Q: The most distinctive residue on this face of heat shock cognate 70 is a tryptophan, the only one in the stretch modelled here. Around it run helices that mix greasy patches with many lysines. What meets them?
Target sequence: MVNEAEKYRTEDEKQKENIQSKNALESYCFNMKSTMEDEKLKDKISESDKQIIMDKCNDTIKWLDSNQLADKEEYEHK
Starting binder sequence: SRKKELVDEIDSLLDEIVKKYYEEALEKKAKKGKGTVEELKKDSDEEKAVKDLEKMLELTRLLKKSLEKNNQ

Co-folded model of the target and the binder:
């Protein structure tokens, strides 16, 4: 399989795609948290199960915040 | 890759919750072949909760596809 298009992608395009995937994952995590907090599910899913999902969503959001610096932003921190 | 790993972890957790809840709903139907009206109303609420969980499974599938395509 030859990836010629990938070979010619600019760093700007790669960074844009990274930011887009970060935003999509973050939105997904917030949607999941909203679903777990929905009154319709309150008595149907144990609080333990909800907390496990909520914790993982929070860890993911936290990781996304810290990983933004690792995506080679043009910061003065070198 | 790390983003995909995080989604896979959430997907596994959600899948186990949906499976556990769905199995409980099926067992209640099997035991309630002759359920009362009050018990039938509670079954309707469980069906709505299952549908909400199925929506989240769908969003998970879409997100996983997006992350795999991200650097294709």
């Amino acid at each position: 399989m030859v990836n010629e298009a990938e070979k010619y992608r600019t760093e700007d395009e790669k960074q844009k795609e990274n930011i887009q995937s970060k935003n999509a994952l973050e939105s997904y995590c917030f949607n999941m948290k909203s679903t777990m907090e929905d009154e319709k599910l309150k008595d149907k899913i144990s609080e333990s199960d909800k907390q496990i999902i909520m914790d993982k969503c929070n860890d993911t959001i936290k990781w996304l915040d810290s990983n933004q610096l690792a995506d080679k932003e043009e910061y003065e921190h070198k | 890759s790390r983003k995909k790993e995080l989604v896979d972890e959430i997907d596994s957790l959600l899948d186990e919750i949906v499976k556990k809840y769905y199995e409980e709903a099926l067992e209640k139907k099997a035991k309630k072949g002759k359920g009362t009206v009050e018990e039938l109303k509670k079954d309707s609420d469980e069906e709505k909760a299952v549908k909400d969980l199925e929506k989240m499974l769908e969003l998970t599938r879409l997100l996983k596809k997006s992350l795999e395509k991200n650097n294709q």

A: A 72-residue minibinder, mainly through its helices 1 and 3. Binder Leu6 rests on target Trp63 and Thr60, with Lys3 and Arg2 also against the tryptophan. Further along, binder Glu9 pairs with target Lys56 and binder Lys20 with target Asp49. Helix 3 covers target Tyr28 and reaches Lys44 and Ile45. All of this is computed: structures and binding effects alike are predictions, and nothing here has been measured.

Q: The starting design is the first template. What does Ala49→Trp/Leu53→Trp do on helix 3?

A: It scores below the template in the predictions, which stays. Ala49 lies on target Lys44 and Leu53 on target Ile45. With two tryptophans the model finds no dependable pose, so their new contacts are unknown. Excess bulk is a plausible reason, though the pair cannot be separated.

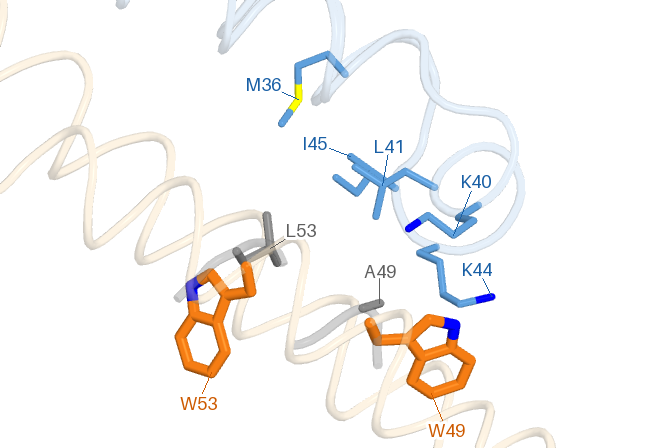
Ala49→Trp and Leu53→Trp near target Met36, Lys40, Leu41, Lys44 and Ile45, with old side chains gray, new ones orange and the target's residues blue. Here and below, any dashes link polar atoms that lie close in one sampled model; the text goes by what most predictions agree on, which may be fewer bonds.

Q: And a smaller enlargement, Ala49→Leu, joined by Leu14→Ile on helix 1?

A: Predicted binding is weaker, and the template is kept. Leu14 packs against target Met32, while Ala49 sits on Lys44. The variant's pose is again uncertain. Leucine may still be too large for position 49, but the change at 14 could equally be responsible.

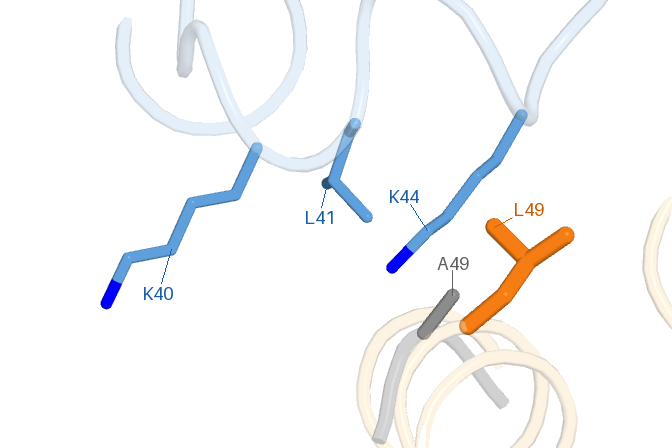
Ala49→Leu, with target Lys40, Leu41 and Lys44.

Q: The next trial is a single replacement, Leu53→Phe. How does it fare?

A: It underperforms the template in silico, so Leu53 remains. Here the loss belongs to one residue. Leucine packs on target Ile45; phenylalanine gives no trustworthy pose. Like the tryptophan tried earlier, it is bulkier and aromatic, so limited room beside Ile45 is a reasonable inference.

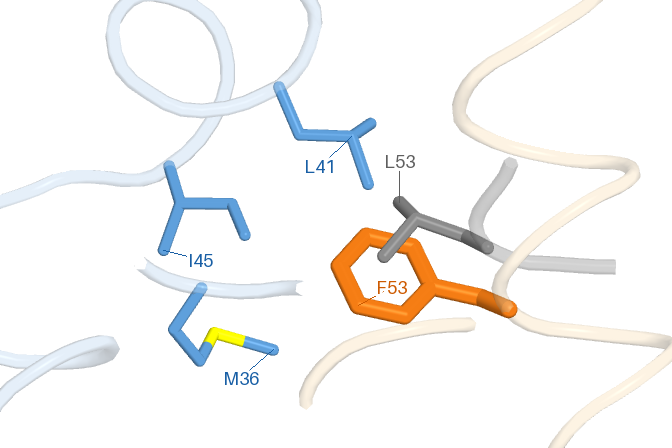
Leu53→Phe, with target Met36, Leu41 and Ile45.

Q: What of gentler swaps, Ile10→Leu/Lys42→Arg/Leu59→Ile?

A: A predicted loss, and the template does not change. Ile10 touches target Tyr28 and Lys56, Leu59 touches Tyr28, and Lys42, in a loop, has no steady partner. All three replacements keep the general character of the side chain, and the variant's pose is unreliable. The contacts do not explain the result.

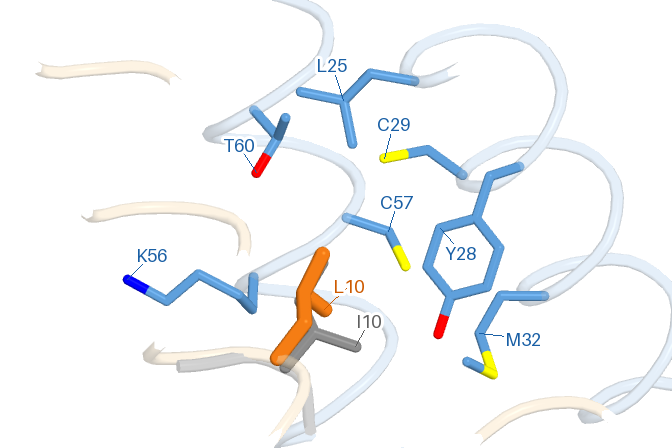
Ile10→Leu, with target Leu25, Tyr28, Cys29, Met32, Lys56, Cys57 and Thr60.

Q: Now the residue facing the tryptophan: Leu6→Tyr, together with Asp45→Asn on helix 3?

A: Predicted binding is much weaker, and the template stands. Leu6 packs on target Thr60 and Trp63; Asp45 only grazes Lys44. No reliable pose emerges for the pair. Tyrosine's size and polar hydroxyl may suit the Leu6 site poorly, but this trial alone cannot clear Asn45.

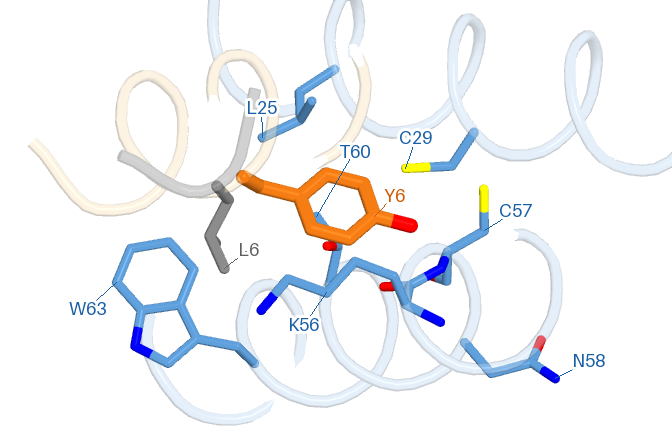
Leu6→Tyr, the variant laid onto the earlier design's pose, with target Leu25, Cys29, Lys56, Cys57, Asn58, Thr60 and Trp63.

Q: And Lys42→Glu/Thr60→Tyr?

A: This scores far below the template, which is retained. Thr60, on helix 3, both hydrogen-bonds to and packs against target Tyr28, whereas Lys42 has no lasting contact. The new arrangement is unresolved. A much larger side chain may crowd Tyr28, though the charge reversal at 42 is not excluded.

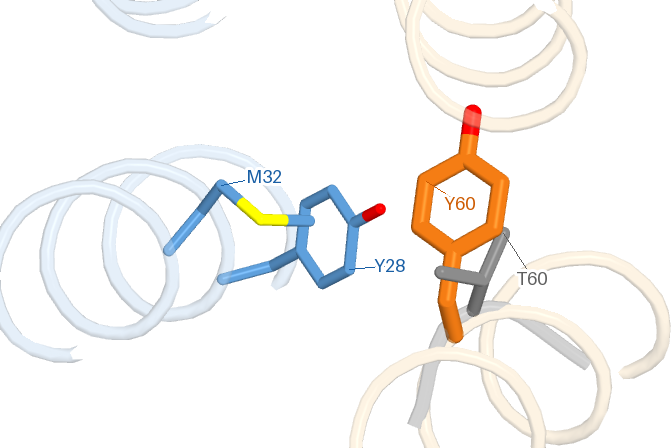
Thr60→Tyr, the variant laid onto the earlier design's pose, with target Tyr28 and Met32.

Q: Lys3→Met removes a charge near the start of helix 1. What follows?

A: It outperforms the template in silico and becomes the new one. Lysine's hydrogen bonds to target Asn18 and Ser21 disappear, as does its packing on Leu64, but methionine still covers Ser21, Lys22, Leu25 and Trp63. An uncharged, greasy chain probably suits this patch better, particularly beside the target's own Lys22. Elsewhere, the backbone of binder Met56 gains a hydrogen bond to Tyr28.

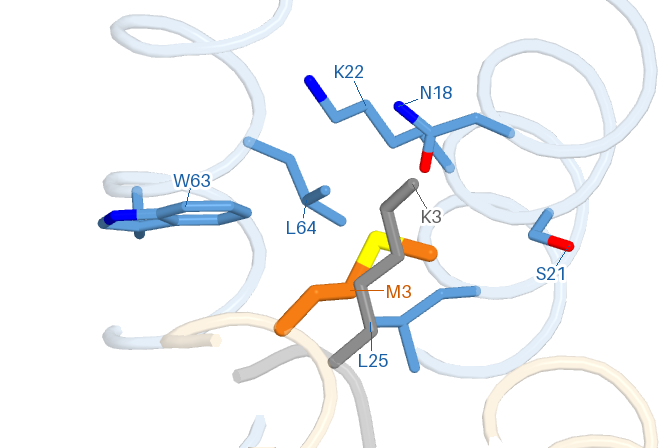
Lys3→Met, with target Asn18, Ser21, Lys22, Leu25, Trp63 and Leu64.

Q: With Met3 in place, does Leu6→Met help?

A: It scores level with the template, so Leu6 is kept. Both side chains pack on target Thr60 and Trp63. Since they are similarly sized and nonpolar, the near-tie makes chemical sense.

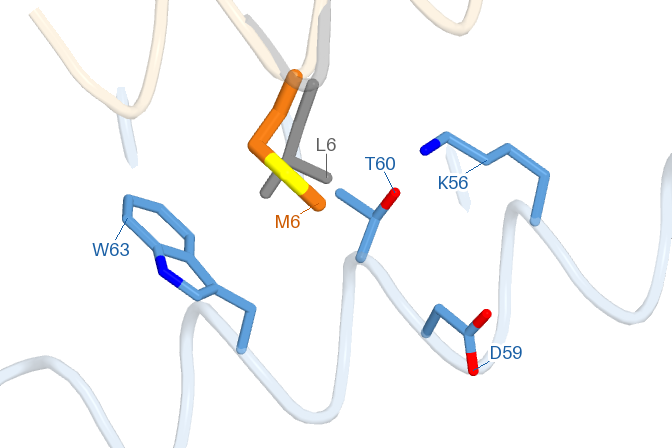
Leu6→Met, with target Lys56, Asp59, Thr60 and Trp63.

Q: What about Leu6→Val/Asp45→Asn/Asp52→Phe, again on the Met3 template?

A: A predicted gain, and all three are carried forward. Val6 keeps the contacts with target Thr60 and Trp63. Asn45 now packs on Lys44, and Phe52 packs on Leu41, where aspartate merely brushed Lys40. Added greasy contact from Phe52 may contribute, but the trio shares the credit. Asn45's presence here also makes Tyr6 the likelier culprit in the earlier loss.

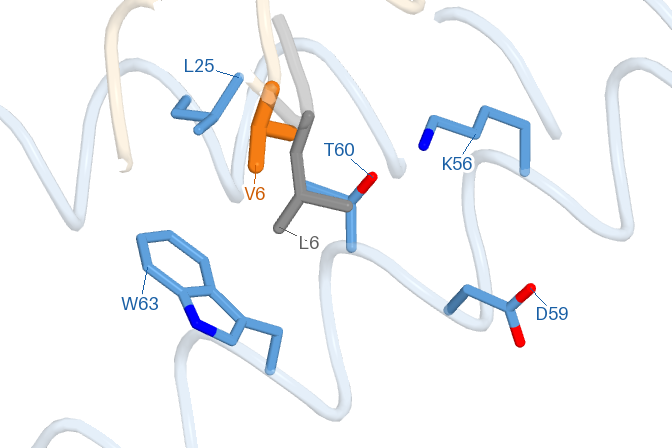
Leu6→Val, with target Leu25, Lys56, Asp59, Thr60 and Trp63.

Q: Next come Arg2→Ile on helix 1 and Asn71→Gly in the tail. Any effect?

A: Predicted binding is about the same, and the template remains. Ile2 packs on target Trp63 just as Arg2 does. Asn71 only skims target Glu6, and glycine gives up even that. Little contact changes, which fits the small effect.

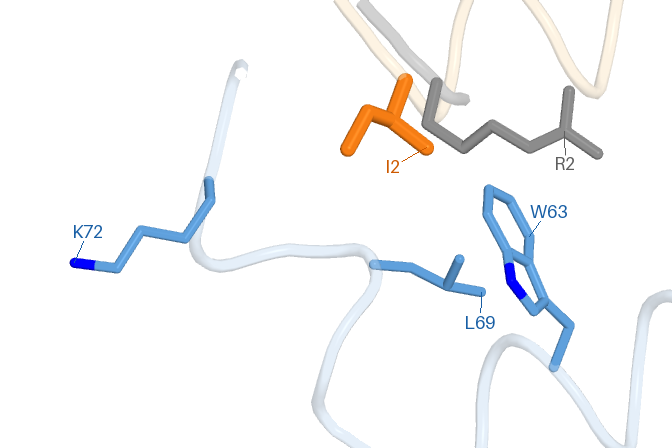
Arg2→Ile, with target Trp63, Leu69 and Lys72.

Q: And Arg2→Ile again, now with Ile17→Ala/Leu63→Val?

A: A large predicted loss; none of it is kept. Ile17 packs on target Asp49 and Ile53, and Leu63 on Ala24, Leu25 and Tyr28. The variant's pose cannot be trusted. Because Ile2 was nearly neutral before, suspicion falls on the two trimmed side chains, which may leave greasy surface uncovered. Their shares are unknown.

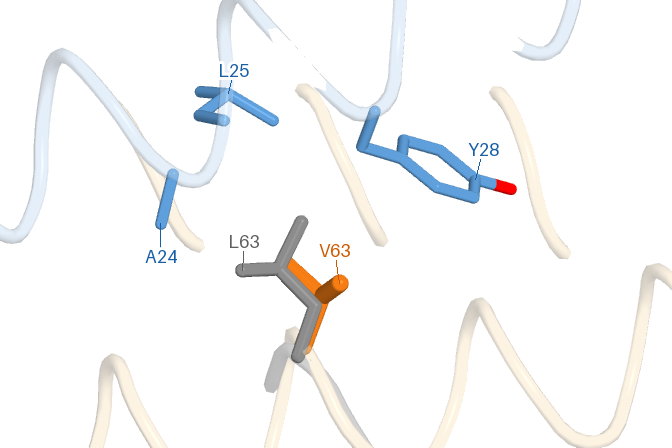
Leu63→Val, with target Ala24, Leu25 and Tyr28.

Q: How do the charged positions respond to Glu9→Asp/Lys20→Asp?

A: They score far below the template, which is unchanged. Glu9 forms a salt bridge with target Lys56, and Lys20 one with target Asp49. Asp9 keeps its charge on a shorter chain, but Asp20 sets negative against negative. That repulsion is a likely cause, although no settled pose confirms it.

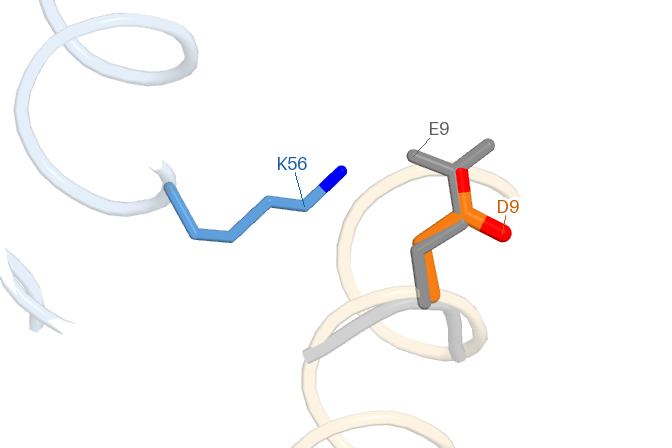
Glu9→Asp, with target Lys56.

Q: And Tyr21→Arg/Asn71→Ala?

A: Predicted binding is much weaker, so both original residues stay. Tyr21 packs on target Ile45 and Asp49 and hydrogen-bonds to Ser46 and Asp49, while Asn71 has only a glancing contact. The variant has no clear pose. Losing tyrosine's blend of aromatic packing and hydrogen bonding is the probable reason, not a proven one.

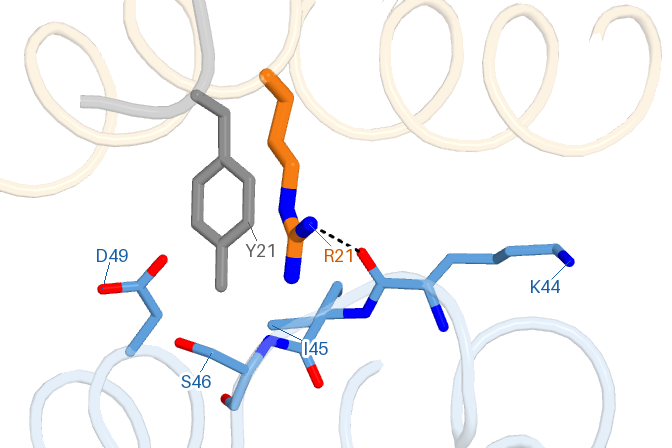
Tyr21→Arg, with target Lys44, Ile45, Ser46 and Asp49.

Q: Helix 1 next takes two aromatics, Ile10→Phe/Ile17→Phe. Better or worse?

A: The pair outperforms the template in silico and is carried forward. Ile10 had touched only target Lys56; Phe10 reaches Tyr28, Cys29, Lys56, Cys57 and Thr60. Phe17 keeps Asp49 and Ile53 and adds Ile52. Wider nonpolar contact plausibly outweighs small losses elsewhere, though the two are untested apart.

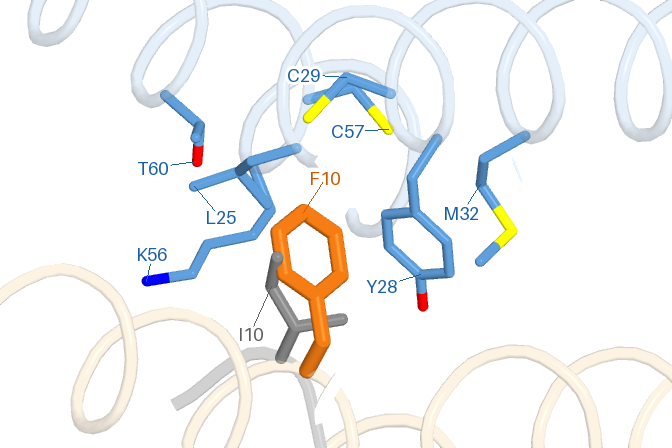
Ile10→Phe, with target Leu25, Tyr28, Cys29, Met32, Lys56, Cys57 and Thr60.

Q: What if the aromatics are rearranged, as Phe10→Ile/Leu14→Phe/Phe17→Tyr?

A: A large predicted loss, and the template holds. Phe10 gives up its broad contact, Leu14 leaves its packing on target Met32, and Phe17 acquires a hydroxyl near Ile52 and Ile53. Any of these could hurt; with no dependable pose, the trial cannot say which.

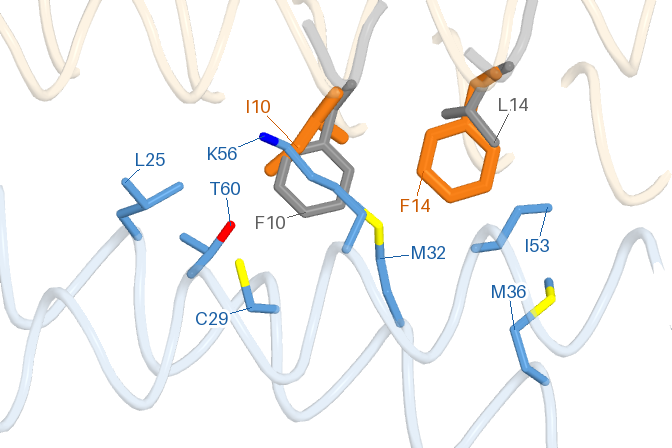
Phe10→Ile and Leu14→Phe, with target Leu25, Cys29, Met32, Met36, Ile53, Lys56 and Thr60.

Q: And Phe10→Asp/Thr60→Trp/Asn70→Tyr?

A: This too scores far below the template, which is kept. Asp10 would put a charge where Phe10 packs on nonpolar surface, and Trp60 would replace the small partner of target Tyr28. Asn70 only grazes Glu17 and Ser21. The first two look the more harmful, but that is inference.

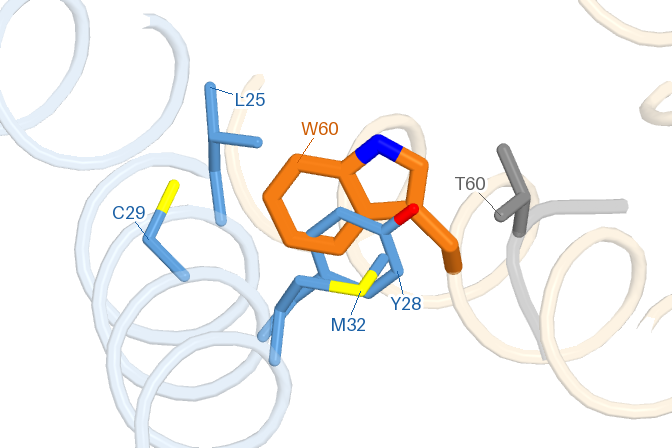
Thr60→Trp, the variant laid onto the earlier design's pose, with target Leu25, Tyr28, Cys29 and Met32.

Q: Then Val18→Ile/Ser66→Phe, at two positions with no steady target contact?

A: Predicted binding is stronger, and both join the template. Phe66, on helix 3, now packs on target Gln20 and Ala24, while Ile18 still touches nothing on the target. In the tail, Asn71 gains a hydrogen bond to Glu17 and Gln72 packs on Ser21. Phe66's new nonpolar contact is the likelier source, but Ile18 is not ruled out.

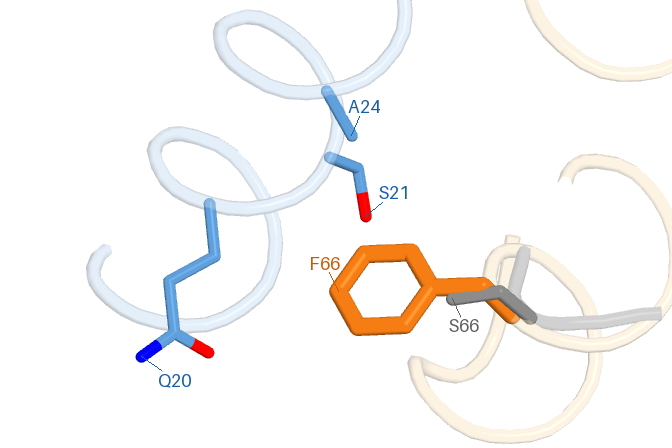
Ser66→Phe, with target Gln20, Ser21 and Ala24.

Q: Which design ends up best overall?

A: The template from that trial, with a large predicted gain over the start and a confidently modelled interface. It carries Met3, Val6, Phe10, Phe17, Ile18, Asn45, Phe52 and Phe66.
Final binder sequence: SRMKEVVDEFDSLLDEFIKKYYEEALEKKAKKGKGTVEELKKDSNEEKAVKFLEKMLELTRLLKKFLEKNNQ

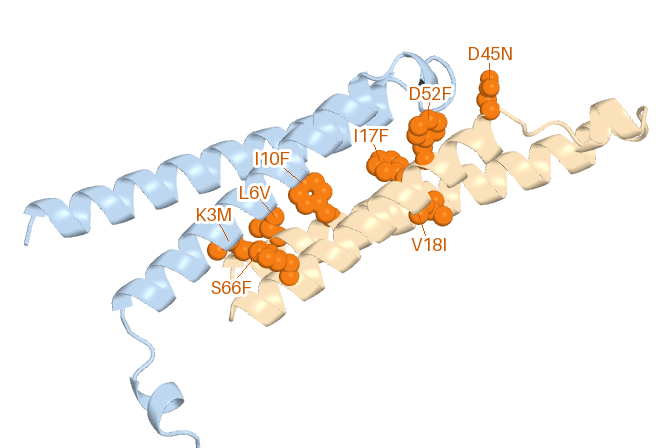
The whole final complex, target pale blue and binder pale orange, with side chains that differ from the start as orange spheres.

Q: So what does this target want from a binder?

A: The predictions favor a greasy helix 1 with charges placed precisely. Met3 is the clearest gain, since it was tested alone. Near target Trp63, position 6 accepts Leu or Met equally and Val within a winning group, while Tyr looks risky; position 2 is tolerant. Phe at 10 and 17 is favored as a pair, over target Tyr28, Cys57, Ile52 and Ile53. Glu9 and Lys20 are best left to their salt bridges with Lys56 and Asp49, and Tyr21 to its mixed contacts.

On helix 3, the predictions favor Leu53 over larger aromatics beside Ile45, and probably a small Ala49 and Thr60, the latter against Tyr28. Leu63 seems worth keeping at full size. Phe52 and Phe66 add nonpolar contact, each with credit shared. What to avoid is bulk where the fit is close, charge on greasy ground, and negative charge facing Asp49. Whether the design truly binds remains unknown.